# Editing a minibinder against a Chlorella FHA domain-containing protein

The target was an FHA domain-containing protein from the Chlorella clade.

Target sequence: MSQAEVPALLRLHMLEGPQTGKQLENRGASLRVGRTTKSALYIKDPTISEQHAEVVWQQGAWQLRDLGSTNGTVLNGKALAGEPLAFVALKDGDLIKFGTDTLARVEIVAVPSDSVIVEEFVLSGCAQLEQRLR

Starting binder: SLERVLKFIDRQLERLYDVVPPGESPEKVVQELRNMFKELIEFLRRRREEGGQSSSSFIDELAERVEEMLNALIKKLKEKKAAQ

Co-folded model of the target and the binder:
């Protein structure tokens, strides 16, 4: 809906695997998932590829694709296979399995658009100035 | 949409114009507004940078158009003060 290009906040809550209980997030519009520290969403799990998957903010949603990982990516029980360049949109609450061991729950927190921020800021600021001028 | 936001801003500035008393300094009122918009623009730019984005035509055009509106407002406030 908004023309603003600010991504919603993306968090991954580790439910199963070697990092159970951890919460991953990072800033940016394109987040690589992998088992090395070069990954924006770094998961310390040997069953995960170095360049395993990618989450990209586009068309108002976080979009997930597998990058040809060895052990695969499963979204809500459906394997991401056959089209490694095809993105699938994520929703808040989705479950992603990376590799054979890691299960994560997706959290997406909407952020206000630039237009909404401008309108709220201006309304508040002008009201405060008006109060001073009485 | 930029135009919708600009119309909203214009409406707020018109309301402010109506309540500014003739004894109030037009320069002081407009400077307070400039400071407010400078803070807003800086906030939006930092937010974009934190989100991994370094440029936005929306923010840049907003800043330019607001300055034009404030230049027009100060002229109107000076005319209001002169008319008592």
């Amino acid at each position: 809906m908004s023309q603003a290009e600010v991504p919603a906040l993306l968090r991954l809550h580790m439910l199963e695997g070697p990092q159970t209980g951890k919460q991953l997030e990072n800033r940016g519009a394109s987040l690589r998932v992998g088992r090395t520290t070069k990954s924006a969403l770094y998961i310390k799990d040997p069953t995960i590829s170095e360049q395993h998957a990618e989450v990209v903010w586009q068309q108002g949603a976080w979009q997930l694709r597998d990058l040809g990982s060895t052990n695969g990516t499963v979204l809500n029980g459906k394997a991401l296979a056959g089209e490694p360049l095809a993105f699938v949109a994520l929703k808040d609450g989705d479950l992603i399995k990376f590799g054979t061991d890691t299960l994560a729950r997706v959290e997406i927190v909407a952020v206000p658009s630039d237009s909404v921020i401008v309108e709220e800021f201006v309304l508040s600021g002008c009201a405060q100035l008006e109060q001073r001028l009485r | 949409s930029l135009e919708r936001v600009l119309k909203f801003i214009d409406r707020q500035l018109e309301r402010l114009y109506d309540v500014v008393p003739p004894g109030e300094s037009p320069e002081k009122v407009v400077q307070e507004l400039r400071n407010m918009f400078k803070e807003l623009i800086e906030f939006l730019r930092r937010r974009r940078e934190e989100g991994g984005q370094s440029s936005s035509s929306f923010i840049d055009e907003l800043a330019e158009r607001v300055e034009e509106m404030l230049n027009a407002l100060i002229k109107k406030l000076k005319e209001k003060k002169a008319a008592q």

All structures and binding outcomes below were predicted by computer, not measured.

## Mutant 1

With binder glycine 51 changed to alanine and glutamine 53 to leucine, predicted affinity improved over the starting design. In the binder's loop, Leu53 traded a hydrogen bond to the target's Glu5 backbone for packing against target Val6, Pro7 and Gly28, a patch suited to a nonpolar side chain. Ala51, ending helix 2, gained a backbone hydrogen bond with target Gly28. Either edit could have helped, and both were kept.

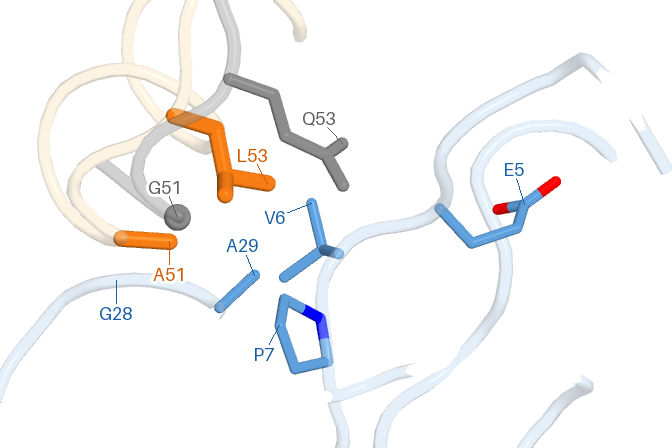
Glutamine 53 to leucine and glycine 51 to alanine (old gray, new orange), with target Glu5, Val6, Pro7 and Gly28 (blue). In every panel, a dashed line is a polar contact in that particular model; some don't hold up in repeat predictions, and the text doesn't count them.

## Mutant 2

After the edits glutamate 67 to aspartate and lysine 76 to arginine, predicted binding remained comparable. Both helix 3 positions kept their charge and lacked stable target contacts before and after. Neither edit was kept.

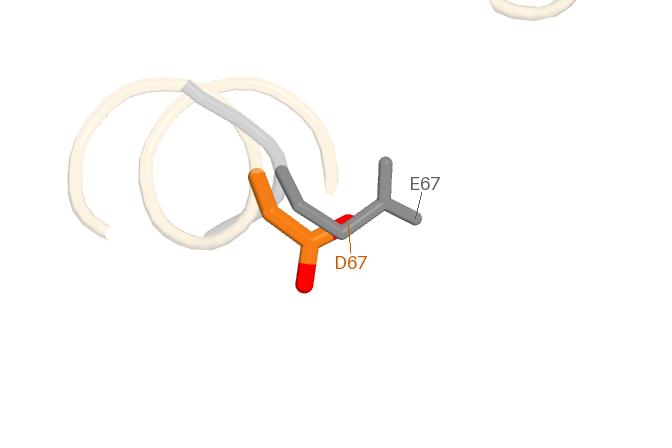
Glutamate 67 to aspartate, with no target residue near enough to draw.

## Mutant 3

Swapped into the best design so far, glutamine 12 to glutamate and glutamate 32 to aspartate did not appreciably alter modelled binding. Glu12 in helix 1 still touched target Val122 but left Cys126. Asp32 in helix 2 preserved the salt bridge to target Arg132, suggesting that a shorter acid sufficed. The edits were dropped.

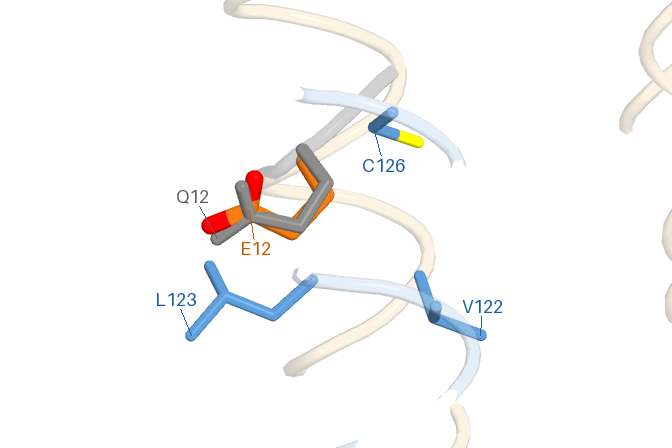
Glutamine 12 to glutamate, with target Val122, Leu123 and Cys126.

## Mutant 4

Next to the best design so far, the mutant with leucine 16 to tryptophan and leucine 53 to asparagine was predicted to bind worse, and was discarded. Trp16 in helix 1 kept its contacts and added target Leu133, whereas polar Asn53 abandoned the target's Val6, Pro7 and Gly28. That loss, or strain from the bulky tryptophan, may have been responsible.

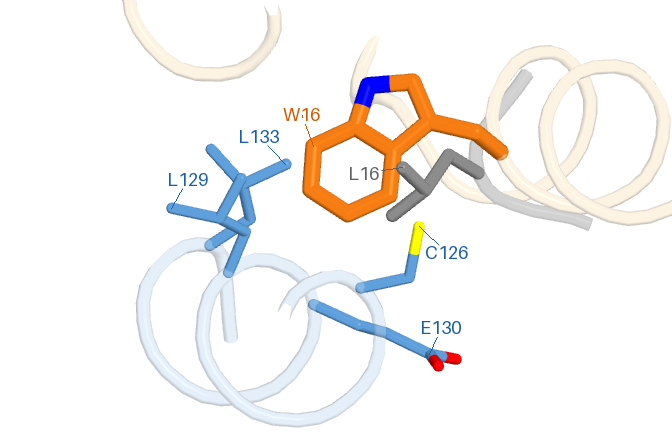
Leucine 16 to tryptophan, with target Cys126, Leu129, Glu130 and Leu133.

## Mutant 5

With alanine 51 to glutamate, leucine 53 to phenylalanine and phenylalanine 58 to leucine, predicted engagement of the target waned sharply. Glu51 made a backbone hydrogen bond with target Arg27 instead of Gly28, while Phe53 and Leu58 held no lasting contacts. Hydrophobicity alone thus seemed insufficient at position 53. No edit was kept.

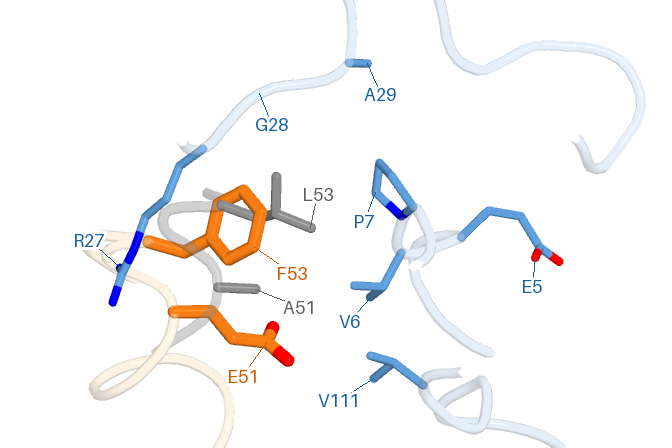
Leucine 53 to phenylalanine and alanine 51 to glutamate, with target Val6, Pro7, Arg27 and Gly28.

## Mutant 6

Following valine 5 to alanine, phenylalanine 8 to tryptophan, alanine 51 to leucine and phenylalanine 58 to methionine, computed affinity diminished. The last three positions retained their partners, but the small Ala5 in helix 1 left target Ser115 and only grazed Val118, which binder Leu62 also released. Poorer burial of that valine was a plausible cause. The mutant was discarded.

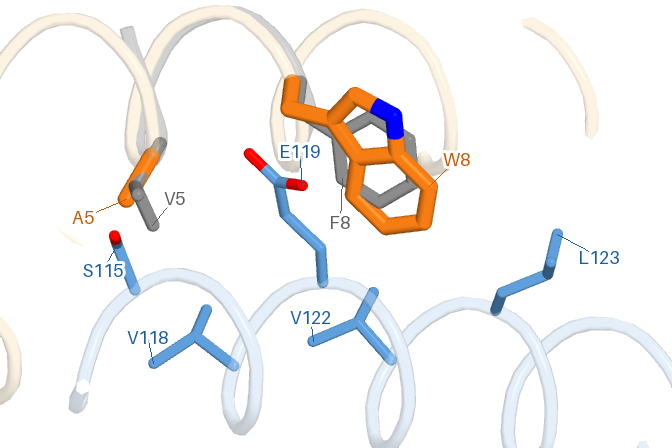
Phenylalanine 8 to tryptophan and valine 5 to alanine, with target Ser115, Val118, Glu119, Val122 and Leu123.

## Mutant 7

After valine 5 to glutamate, arginine 48 to glutamine and leucine 53 to methionine, predicted binding deteriorated. Glu5 of the binder hydrogen-bonded to target Ser115 but put a negative charge beside target Glu119. Gln48 lost the arginine's hydrogen bond to the target's Ala4 backbone, and Met53 retained only target Pro7. Each edit could have contributed, and none was kept.

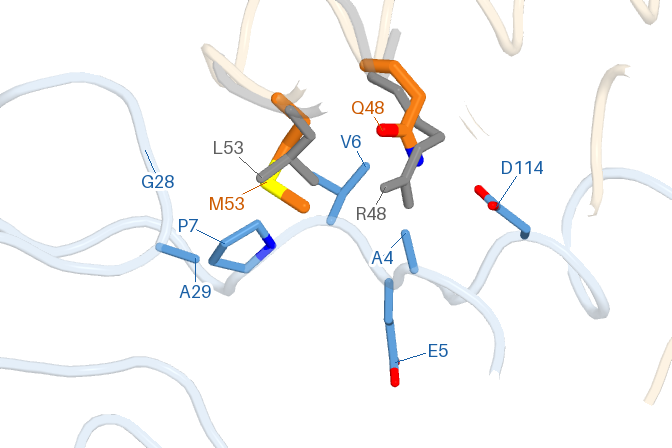
Leucine 53 to methionine and arginine 48 to glutamine, with target Ala4, Val6, Pro7 and Asp114.

## Mutant 8

Introducing phenylalanine 37 to methionine and isoleucine 59 to valine left modelled binding about the same. Met37 in helix 2 took over the packing against target Val122, so an aromatic ring seemed unnecessary. Position 59 in helix 3 only brushed target Asp114 in either form. Neither edit was carried forward.

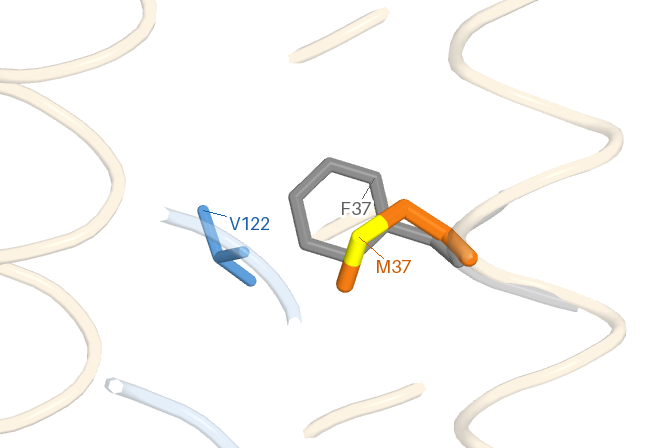
Phenylalanine 37 to methionine, with target Val122.

## Mutant 9

The mutant combining glutamate 24 to arginine, glutamate 32 to isoleucine, phenylalanine 37 to threonine and leucine 62 to glutamate was predicted to bind far worse than the best design so far, and was discarded. It could not be placed reliably on the target. Removing both acids that had paired with target Arg132, while making the partners of target Val122 and Val118 polar, probably undermined charge pairing and hydrophobic packing together.

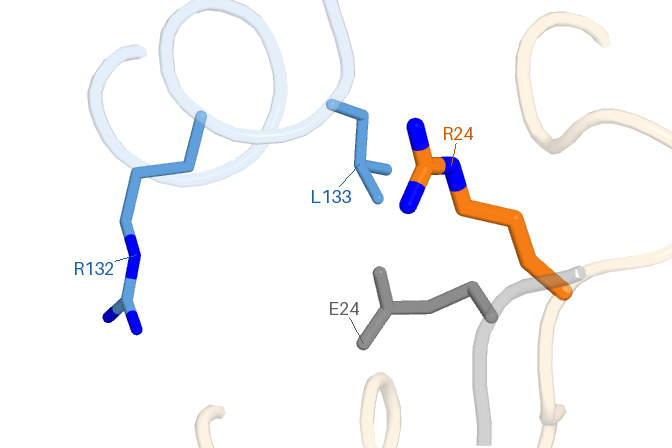
Glutamate 24 to arginine, with target Arg132 and Leu133.

## Mutant 10

With arginine 15 to lysine, glutamate 50 to glutamine and phenylalanine 58 to aspartate, predicted engagement was essentially unchanged. Position 15 still lacked a stable partner, and Gln50 kept the backbone hydrogen bond with target Arg27. Asp58 in helix 3 sat near the like-charged target Asp114, perhaps offset by new hydrogen bonds to target Ser2. The edits were dropped.

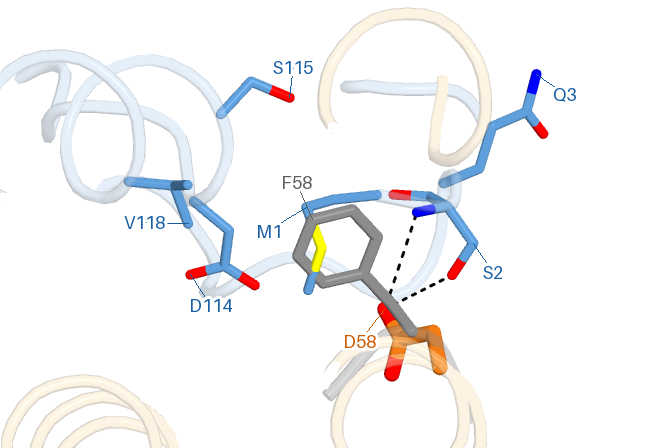
Phenylalanine 58 to aspartate, with target Met1, Ser2 and Asp114.

## Mutant 11

With lysine 28 to alanine, phenylalanine 43 to isoleucine and arginine 48 to tryptophan, all in helix 2, computed affinity improved over the best design so far. Where Arg48 had bonded to the target's Ala4 backbone, the broad Trp48 ring lay against target Gln3 through Val6 and hydrogen-bonded to Asp114. Ala28 removed a positive charge near target Arg132, and position 43 shifted from target Ile117 to Phe121. Added packing and reduced repulsion may both have helped. All three edits were kept.

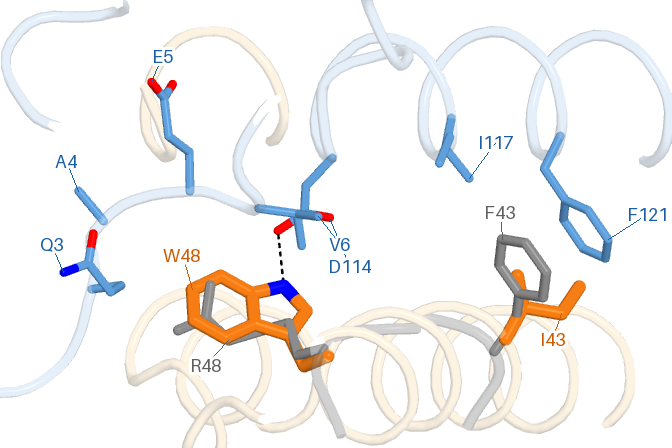
Arginine 48 to tryptophan and phenylalanine 43 to isoleucine, with target Gln3 through Val6, Asp114, Ile117 and Phe121.

## Mutant 12

After phenylalanine 37 to leucine, arginine 47 to isoleucine and leucine 62 to isoleucine, predicted binding deteriorated severely, and no dependable arrangement of the complex emerged. Arg47 in helix 2 had formed a salt bridge with target Asp114 and a hydrogen bond to the target's Pro112 backbone. An isoleucine side chain can supply neither, making this the likeliest cause beside two milder edits. None was kept.

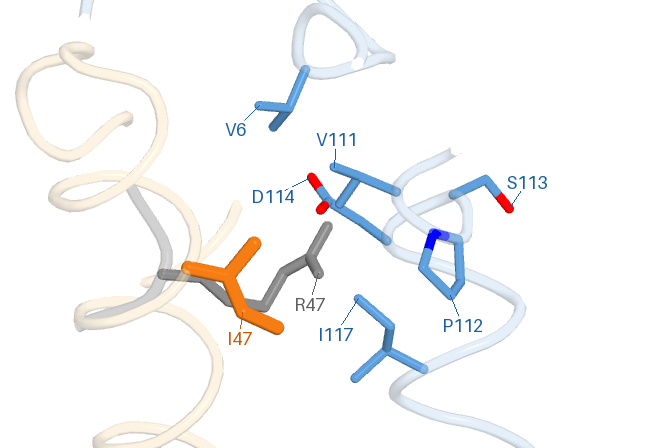
Arginine 47 to isoleucine, with target Val6, Pro112, Asp114 and Ile117.

## Mutant 13

Swapped into the best design so far, phenylalanine 8 to valine, valine 19 to alanine, glutamate 24 to isoleucine and leucine 53 to arginine greatly impaired modelled binding. Val8 no longer reached target Val122, and Arg53 left target Gln3, Pro7 and Gly28 for Ala29 and Trp57. Ala19 still touched target Glu130, while Ile24 only skimmed target Leu133. Lost packing at positions 8 and 53 probably mattered most. The mutant was discarded.

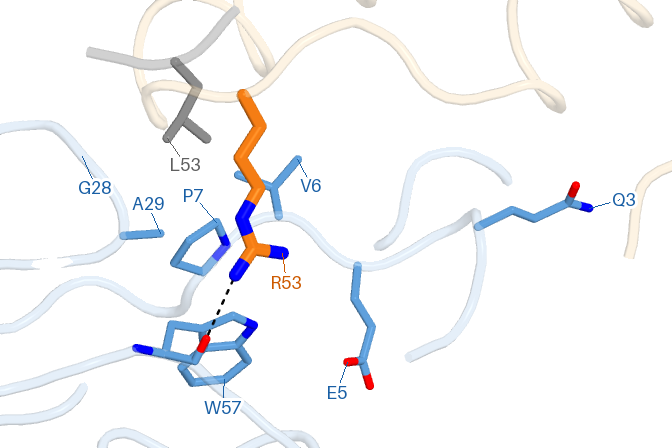
Leucine 53 to arginine, with target Gln3, Pro7, Gly28, Ala29 and Trp57.

## Mutant 14

The mutant carrying leucine 16 to phenylalanine, glutamate 39 to serine, leucine 40 to glutamine and leucine 62 to phenylalanine was predicted to bind far worse, and was dropped. Its placement was too uncertain to assign contacts. Leu40 had covered target Val118 and Phe121, a nonpolar surface likely to suit glutamine poorly, although crowding by either new ring was also possible.

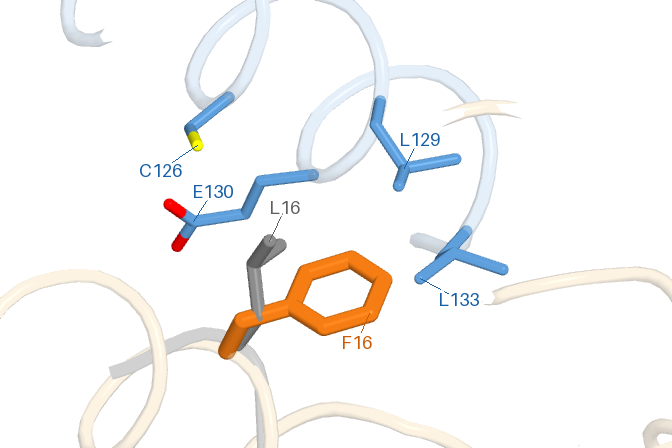
Leucine 16 to phenylalanine, overlaid on the earlier design's pose, with target Cys126, Leu129, Glu130 and Leu133.

## Mutant 15

With valine 19 to leucine, phenylalanine 37 to methionine and leucine 53 to glutamine, predicted engagement waned. Leu19 and Met37 maintained contact with target Glu130 and Val122, respectively, but Gln53 lost the packing against target Gln3, Pro7 and Gly28. Since mutant 8 had tolerated Met37, the contacts pointed to position 53. No edit was kept.

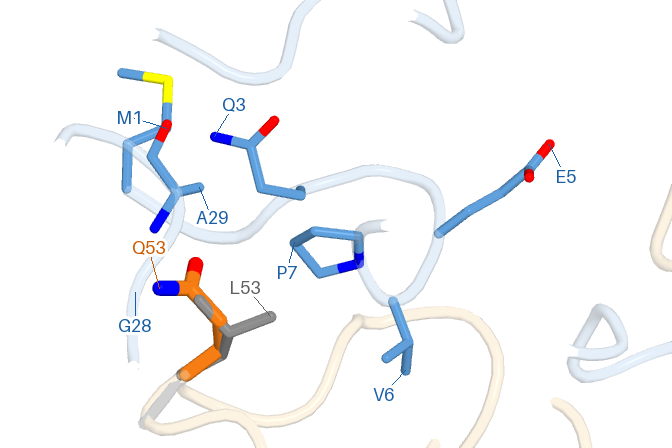
Leucine 53 to glutamine, with target Gln3, Pro7, Gly28 and Ala29.

## Mutant 16

Following glutamate 24 to isoleucine, glutamate 50 to alanine, serine 55 to proline and lysine 75 to glutamate, computed affinity improved over the best design so far. The contacts did not explain why. Loop residue 24 still rested on target Leu133, Ala50 kept the backbone hydrogen bond with target Arg27, and positions 55 and 75 remained without stable partners. Proline may have stiffened its loop. All four edits were kept.

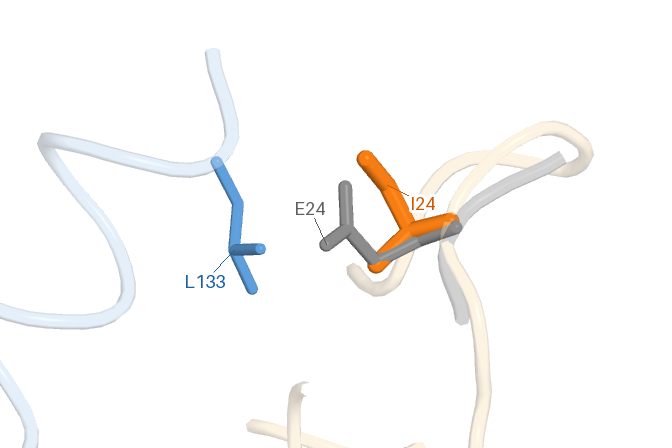
Glutamate 24 to isoleucine, with target Leu133.

## Final design and target preferences

Mutant 16 was the best overall, with far better predicted binding than the starting design.

Final binder: SLERVLKFIDRQLERLYDVVPPGISPEAVVQELRNMFKELIEILRRRWEAAGLSPSSFIDELAERVEEMLNALIEKLKEKKAAQ

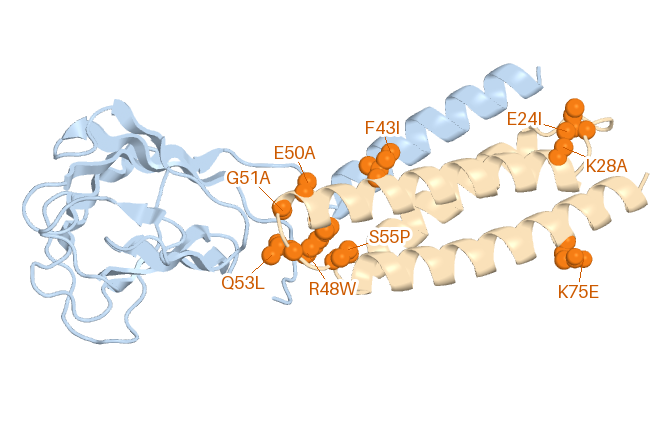
The final complex, with the target pale blue, the binder pale orange and side chains differing from the start as orange spheres.

The predictions favored nonpolar coverage of the target helix from Ile117 to Leu133, supplied by binder Val5, Phe8, Ile9 and Leu16 in helix 1 and Leu33, Met36, Phe37, Leu40, Ile43 and Leu44 in helix 2. Complementary charges bordered this strip: binder Arg4, Arg15, Glu32 and Arg47 paired with target Glu119, Glu130, Arg132 and Asp114, respectively.

Against the target's N-terminal segment and its Arg27–Gly28 loop, they favored binder tryptophan at 48, backbone hydrogen bonds at 49 to 51, and leucine at 53. Every mutant that replaced Leu53 fared worse.

They argued against shrinking binder residues 5 or 8, making 40 polar, removing Arg47, or placing like charges near target Glu119 and Arg132. Aromatic residues at 16 and replacements of Leu62 also appeared only in poorer mutants. Because every mutant combined several edits, each of these preferences remained an inference.